# Side-chain swaps in a minibinder against a bacterial 3-hydroxyacyl-[acyl-carrier-protein] dehydratase

Target dehydratase: MKLSFEDIKKIIPQRFPFIMIDKIIDIEPGKSATAIKNISGNDIFFLGHFPDKAVMPGAAIIEAMAQASIVLFATAKGDGNGKPQIYLFGSVKARFHHPVFPGDQLIIKVENVKSLPNGAYVSGEAFVDEKKVSEAELVFSVQNE

Starting binder, 78 residues: GEPRWSRREVLRVLDFVDDLMREAHGIDPYELEMTPDDDNLARAVARVEGEPFLVIVYDPETGEFRVEFPDGRVEIVR

A model of the two together, with the target as the first chain:
Amino acid sequence: MKLSFEDIKKIIPQRFPFIMIDKIIDIEPGKSATAIKNISGNDIFFLGHFPDKAVMPGAAIIEAMAQASIVLFATAKGDGNGKPQIYLFGSVKARFHHPVFPGDQLIIKVENVKSLPNGAYVSGEAFVDEKKVSEAELVFSVQNE
Amino acid sequence: GEPRWSRREVLRVLDFVDDLMREAHGIDPYELEMTPDDDNLARAVARVEGEPFLVIVYDPETGEFRVEFPDGRVEIVR
Repeated sequence: MKLSFEDIKKIIPQRFPFIMIDKIIDIEPGKSATAIKNISGNDIFFLGHFPDKAVMPGAAIIEAMAQASIVLFATAKGDGNGKPQIYLFGSVKARFHHPVFPGDQLIIKVENVKSLPNGAYVSGEAFVDEKKVSEAELVFSVQNE
Repeated sequence: GEPRWSRREVLRVLDFVDDLMREAHGIDPYELEMTPDDDNLARAVARVEGEPFLVIVYDPETGEFRVEFPDGRVEIVR
């Protein structure tokens, strides 16, 4: 199953310049999703990062994984109630193996490792040219207030 | 209750750590683990090859970072 950029905007509230995924190229509902982010020299997160050499911040990669995870959670729930849930982090463990540069295509793979009553435990990986550039373990919780 | 941070708070810590690791110290690759500390503040540990390099505690109420460097020096940054 694939989702266009316009399909993603129906699921997550983030917009320019904070939306961090361009499309979903594969999704197994409740289990896993694969997203694409094309990295442009015009991406806002390069502002000040860094004057000598543009490097995609680790924070942007983690947010891309978070947005892909939220899309995954939404497809597992079916139609939903039309109101997006707010996801918080309980913990983040990440490894940044290689820098990501303008011109790269970031392939983001997220897997729902364990569903929790008010959250989820997600494993994420990011690739450029089939090389793993980052990986993370993310604990999400849903704000119920 | 359980420690919970908005994504904005987590991203602020990640940006700060990334700036210190890559720009200030020229370190790539590195590992990062972010969990609550005893006071439910955001505690981040940046590691190089499994060894702690920086310990950072972020207080979202004050916007301050407490940074412990490898030599044991502690600095407060805002």

The binder's first strand paired with the target's Val92–Phe96 strand. Its first helix lay across target Phe89, Ala59, Ile62 and Glu63, reaching the loop bearing His49 and Phe50. All structures and binding changes were computed, with none measured in the laboratory. Each candidate was made from and compared with the reference, the best design up to that point. Swaps always denote binder residues.

## Asp19 to Tyr and Glu33 to Met

This pair was predicted to be binding-neutral. Asp19 had grazed target His49 and Phe50, whereas Tyr grazed only Phe50. Met lay against target Lys93 as Glu had, suggesting that the negative charge was dispensable.

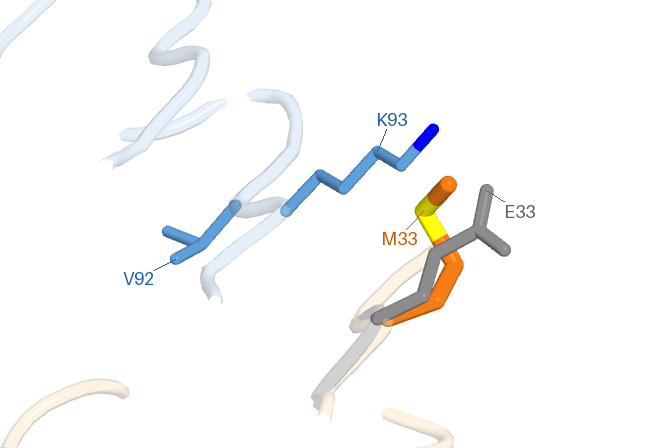
Glu33 to Met beside target Val92 and Lys93, with the old side chain gray, the new one orange and target residues blue. In every panel, a dashed line is a polar contact in that particular model; the text follows the consensus of the predictions, so the two can differ.

## Arg22 to Ile

In this binder, Ile22 did not appreciably alter predicted binding. It rested on target Phe50 as Arg had, so nonpolar contact may have sufficed. The hydrogen bond to target His49 passed from binder Asp18 to Asp19.

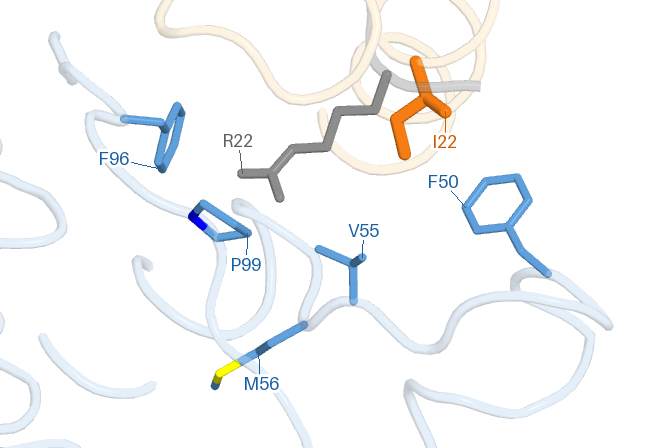
Arg22 to Ile near target Phe50, Val55 and Phe96.

## Trp5 to Leu and Asp18 to Ser

With these swaps, the binder was expected to bind about as strongly. Leu lost Trp's packing on target Gly90 but kept the backbone hydrogen bond to Phe89, which needs no particular side chain. Ser preserved Asp18's hydrogen bond to target His49.

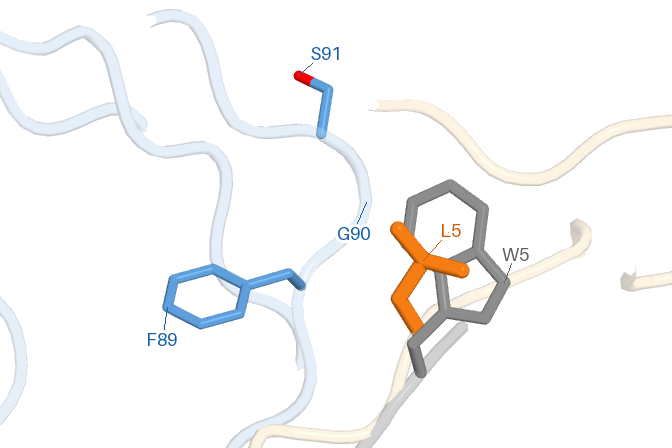
Trp5 to Leu beside target Phe89, Gly90 and Ser91.

## Glu23 to Lys and Glu31 to Pro

This candidate was a large predicted regression and could not be reliably placed on the target. Glu23 had touched target Phe50, and Glu31 had formed a salt bridge with target Arg95. Proline removes that charge and suits strands poorly, while Lys reverses the charge at position 23; either swap could have been responsible.

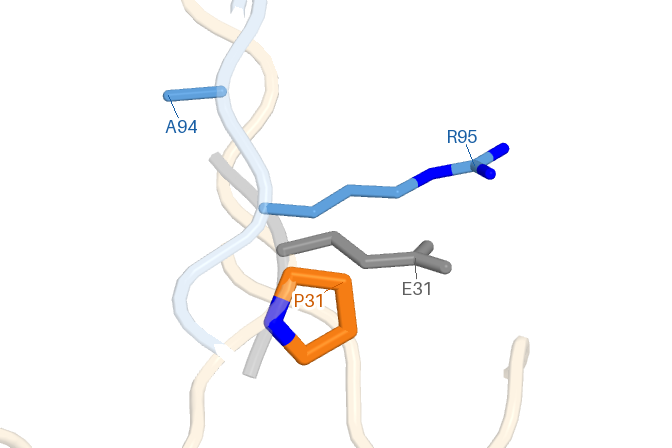
Glu31 to Pro, overlaid on the earlier design's pose, near target Ala94 and Arg95.

## Asp19 to Arg

After this swap, the modelled binder held the target more tightly. Where Asp had only skimmed the target loop, Arg packed against His49 and hydrogen-bonded to the Gly48 backbone. Its reach and hydrogen-bond donors probably suited the loop better than Asp or the earlier Tyr. This candidate became the reference.

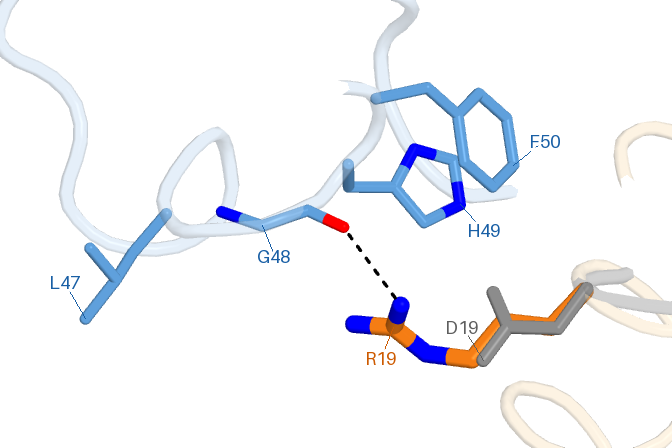
Asp19 to Arg beside target Gly48, His49 and Phe50.

## Pro29 to Asp

The predicted effect on affinity was beneficial. Pro had rested on target His97, whereas Asp formed a salt bridge with target Arg95, and binder Asp18 gained a hydrogen bond to the target's Gly58 backbone. Charge complementarity was a plausible cause, although later models placed Asp29 against His97 without the bridge. The swap was carried forward.

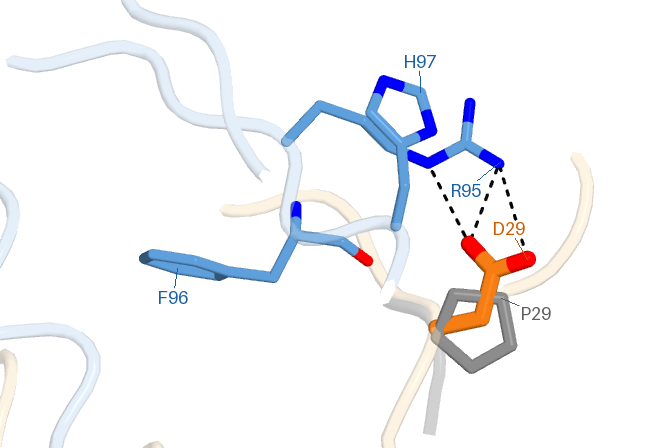
Pro29 to Asp near target Arg95, Phe96 and His97.

## Val10 to Lys

Lys10 appeared to hurt predicted binding. It kept Val's packing on target Phe89 and hydrogen-bonded to that residue's backbone, but binder Trp5 lost its own bond there, and binder Arg4 left target Leu88. The long, charged side chain may have displaced the binder's N-terminal loop.

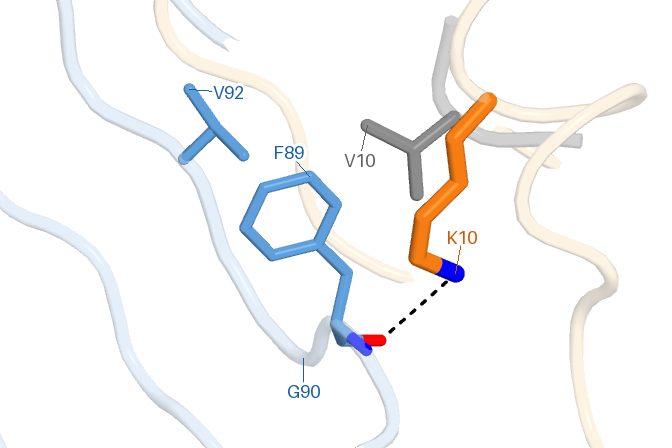
Val10 to Lys near target Phe89, Gly90 and Val92.

## Glu23 to Asp

This swap left computed binding essentially unaltered. The shorter acid still touched target Phe50 and retained the negative charge, suggesting some tolerance of length.

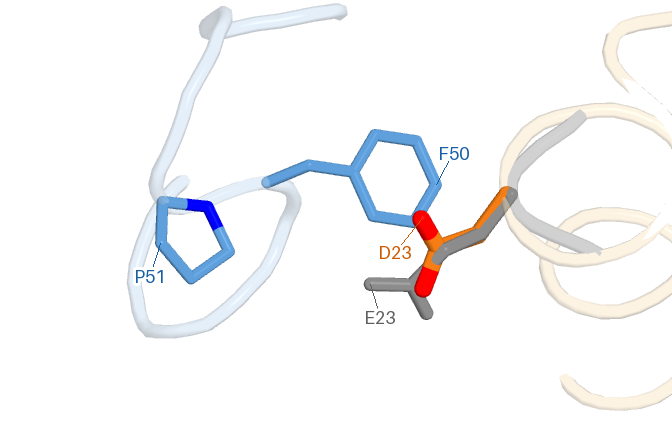
Glu23 to Asp beside target Phe50 and Pro51.

## Arg22 to Gln

With Gln22, the binder was expected to bind less strongly. Arg had contacted target Phe50 and Val55; Gln reached only Phe50, and binder Asp18 lost its bond to target Gly58. Since Ile had been tolerated earlier, the cause was more likely reduced nonpolar surface than lost charge.

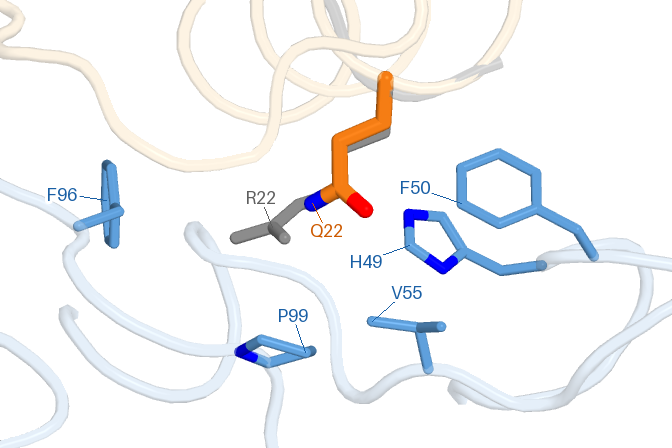
Arg22 to Gln near target His49, Phe50 and Val55.

## Leu14 to Gln and Pro36 to Gln

The pair was a predicted step back from the reference. Leu14 had packed against target Ala59 and Ile62, but Gln kept only Ala59. Position 36 lost its faint contact with target Gly90, and binder Asp18 its bond to target Gly58. A polar amide on a hydrophobic patch was a plausible cause, though neither swap was tested alone.

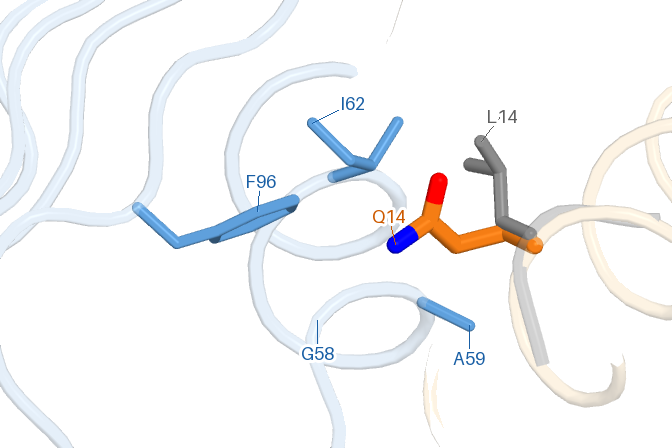
Leu14 to Gln near target Ala59, Ile62 and Phe96.

## Asp15 to Phe

With Phe15, the modelled binder held on about as tightly as the reference. The ring settled against target His49 and Pro57, which Asp had only brushed. However, binder Arg19 stopped packing on His49, so one contact may simply have replaced another.

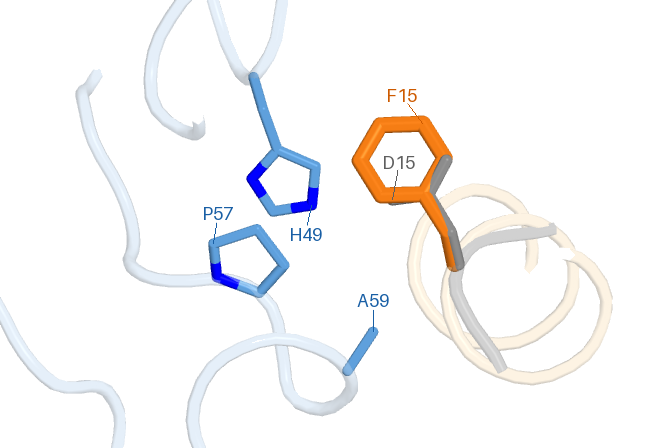
Asp15 to Phe beside target His49, Pro57 and Ala59.

## Pro3 to Ala and Ser6 to Pro

The expected effect on affinity was favorable. Ala3 grazed target Phe89 and Gly90, where Pro had made no lasting contact, and Pro6 brushed target Leu88 as Ser had. Elsewhere, binder Arg4 and Pro36 gained packing on target Gly90, and binder Leu11 on target Ile62. Relocating the rigid proline may have seated the N-terminal loop better, but the swaps were not separated. Both entered the reference.

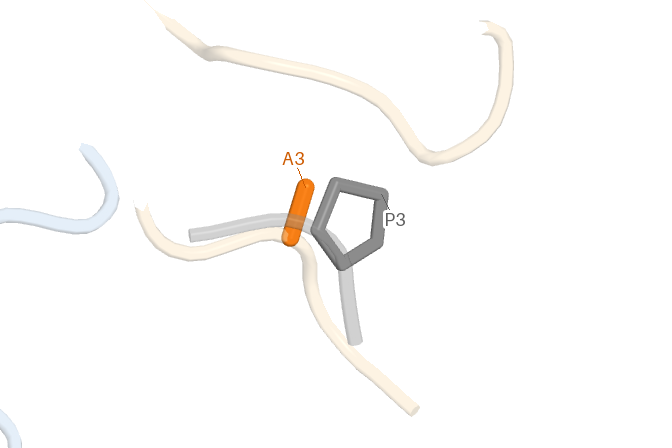
Pro3 to Ala, with no target residue close enough to be drawn.

## Glu23 to His and Val77 to Glu

Together these swaps seemed to weaken predicted binding. His stayed against target Phe50 as Glu had, and position 77 made no persistent target contact in either form. Binder Leu11 lost contact with target Ile62, but the contacts did not single out either swap.

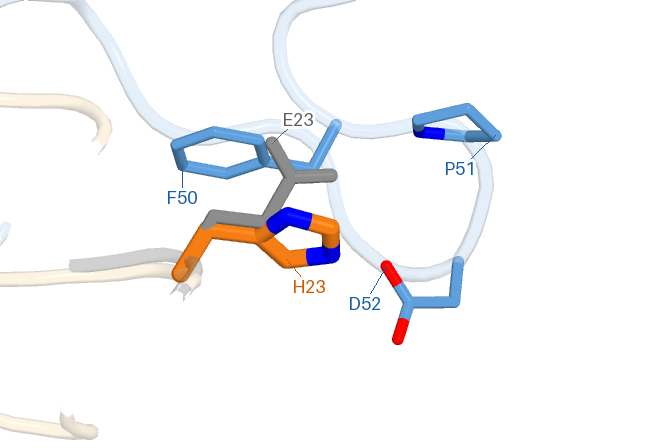
Glu23 to His beside target Phe50, Pro51 and Asp52.

## Thr35 to Val and Glu51 to Arg

In this binder, the pair reduced computed binding. Val, like Thr, only skimmed target Ser91, and position 51 remained off the interface. Binder Arg4 lost its packing on target Gly90, but the local contacts offered no clear explanation.

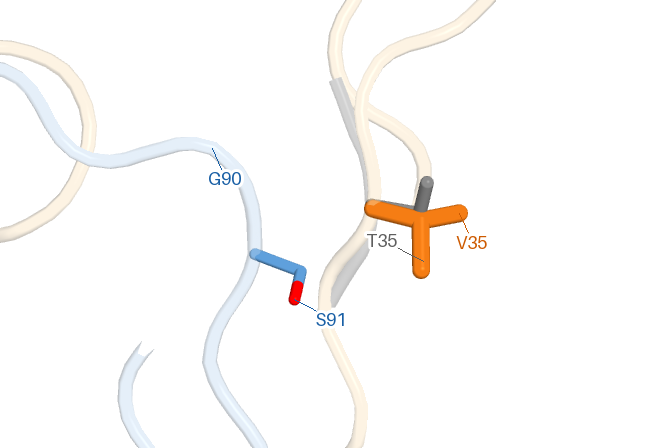
Thr35 to Val beside target Gly90 and Ser91.

## Arg4 to Phe and Asp29 to Glu

So edited, the binder was predicted to bind roughly as strongly. Phe kept Arg's contacts with target Leu88, Gly90 and Ser141 and added Phe89 and Val139, while Glu29 lay on target His97 as Asp had. Binder Leu11 lost target Ile62, which may have offset the broader aromatic contact.

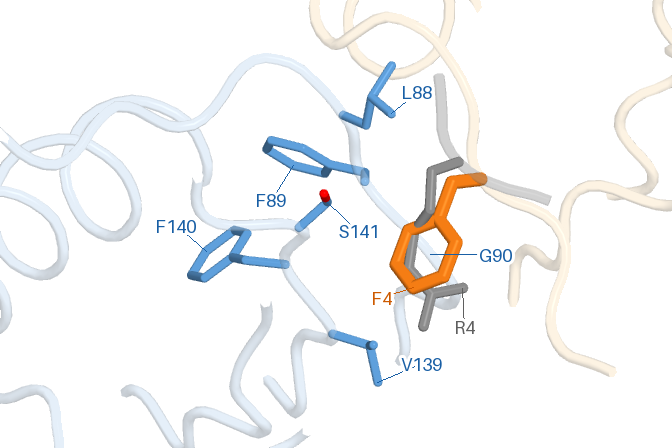
Arg4 to Phe near target Leu88, Phe89, Gly90, Val139 and Ser141.

## Glu23 to His

Alone, His23 was a predicted regression. It still touched target Phe50, while binder Arg4 lost contact with target Ser141. This swap could therefore account for the earlier decline alongside Glu77. Given the tolerance of Asp and the poor Lys-containing candidate, negative charge may have mattered here, although no salt bridge from this position to the target was seen.

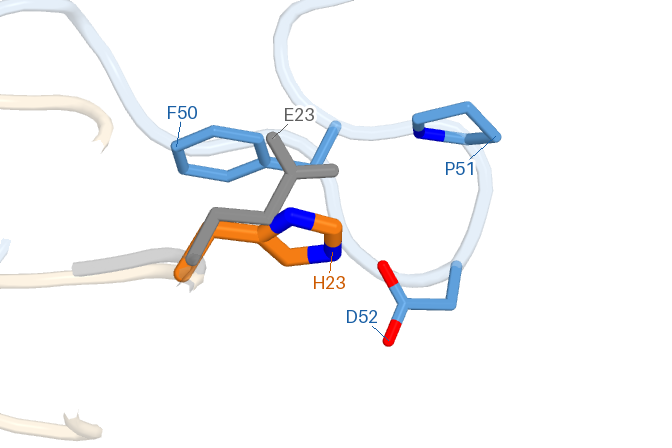
Glu23 to His near target Phe50, Pro51 and Asp52.

## Asp28 to Phe

After this swap, the binder was expected to hold the target far more loosely. Phe kept Asp's contact with target Pro99 and added Val55, while binder Arg4 lost target Gly90. The contacts did not explain so large a decline; the bulky ring may have disturbed the binder loop leading into the paired strand.

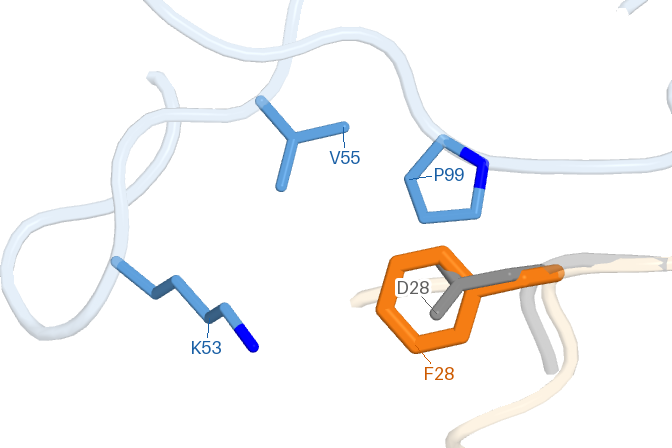
Asp28 to Phe near target Lys53, Val55 and Pro99.

## The final design and what the target favors

The best design carried Pro3 to Ala, Ser6 to Pro, Asp19 to Arg and Pro29 to Asp. Its predicted binding was far better than the starting binder's, with a confidently modelled interface.

Final binder: GEARWPRREVLRVLDFVDRLMREAHGIDDYELEMTPDDDNLARAVARVEGEPFLVIVYDPETGEFRVEFPDGRVEIVR

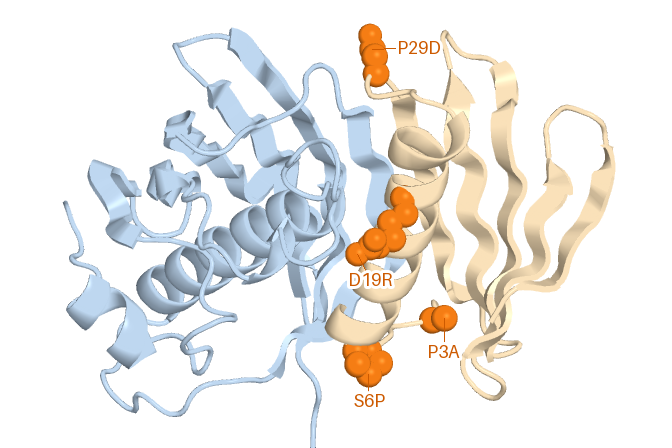
The final complex, with the target pale blue, the binder pale orange and side chains differing from the start shown as orange spheres.

The predictions favored a binder strand whose Tyr30, Leu32 and Met34 backbones paired with target Phe96, Ala94 and Val92, with acidic residues at 29 and 31 near target His97 and Arg95. On the binder helix, they favored nonpolar Val10, Leu11 and Leu14 over target Phe89, Ala59 and Ile62, beside Arg7's salt bridge to target Glu63.

Facing the target's Gly48–Phe50 loop, the preferred binder side chains were a hydrogen-bonding one at 18, Arg at 19, ample nonpolar surface at 22 and an acid at 23. Ala3 and Pro6 were favored as a pair, with Trp5's backbone bonded to target Phe89.

The models disfavored Lys10, Gln22, His23 and especially Phe28. Pro31, Lys23, Gln14, Gln36, Val35 and Arg51 also warranted caution, though they were tested only in pairs. Added aromatic contact did not by itself improve predicted binding.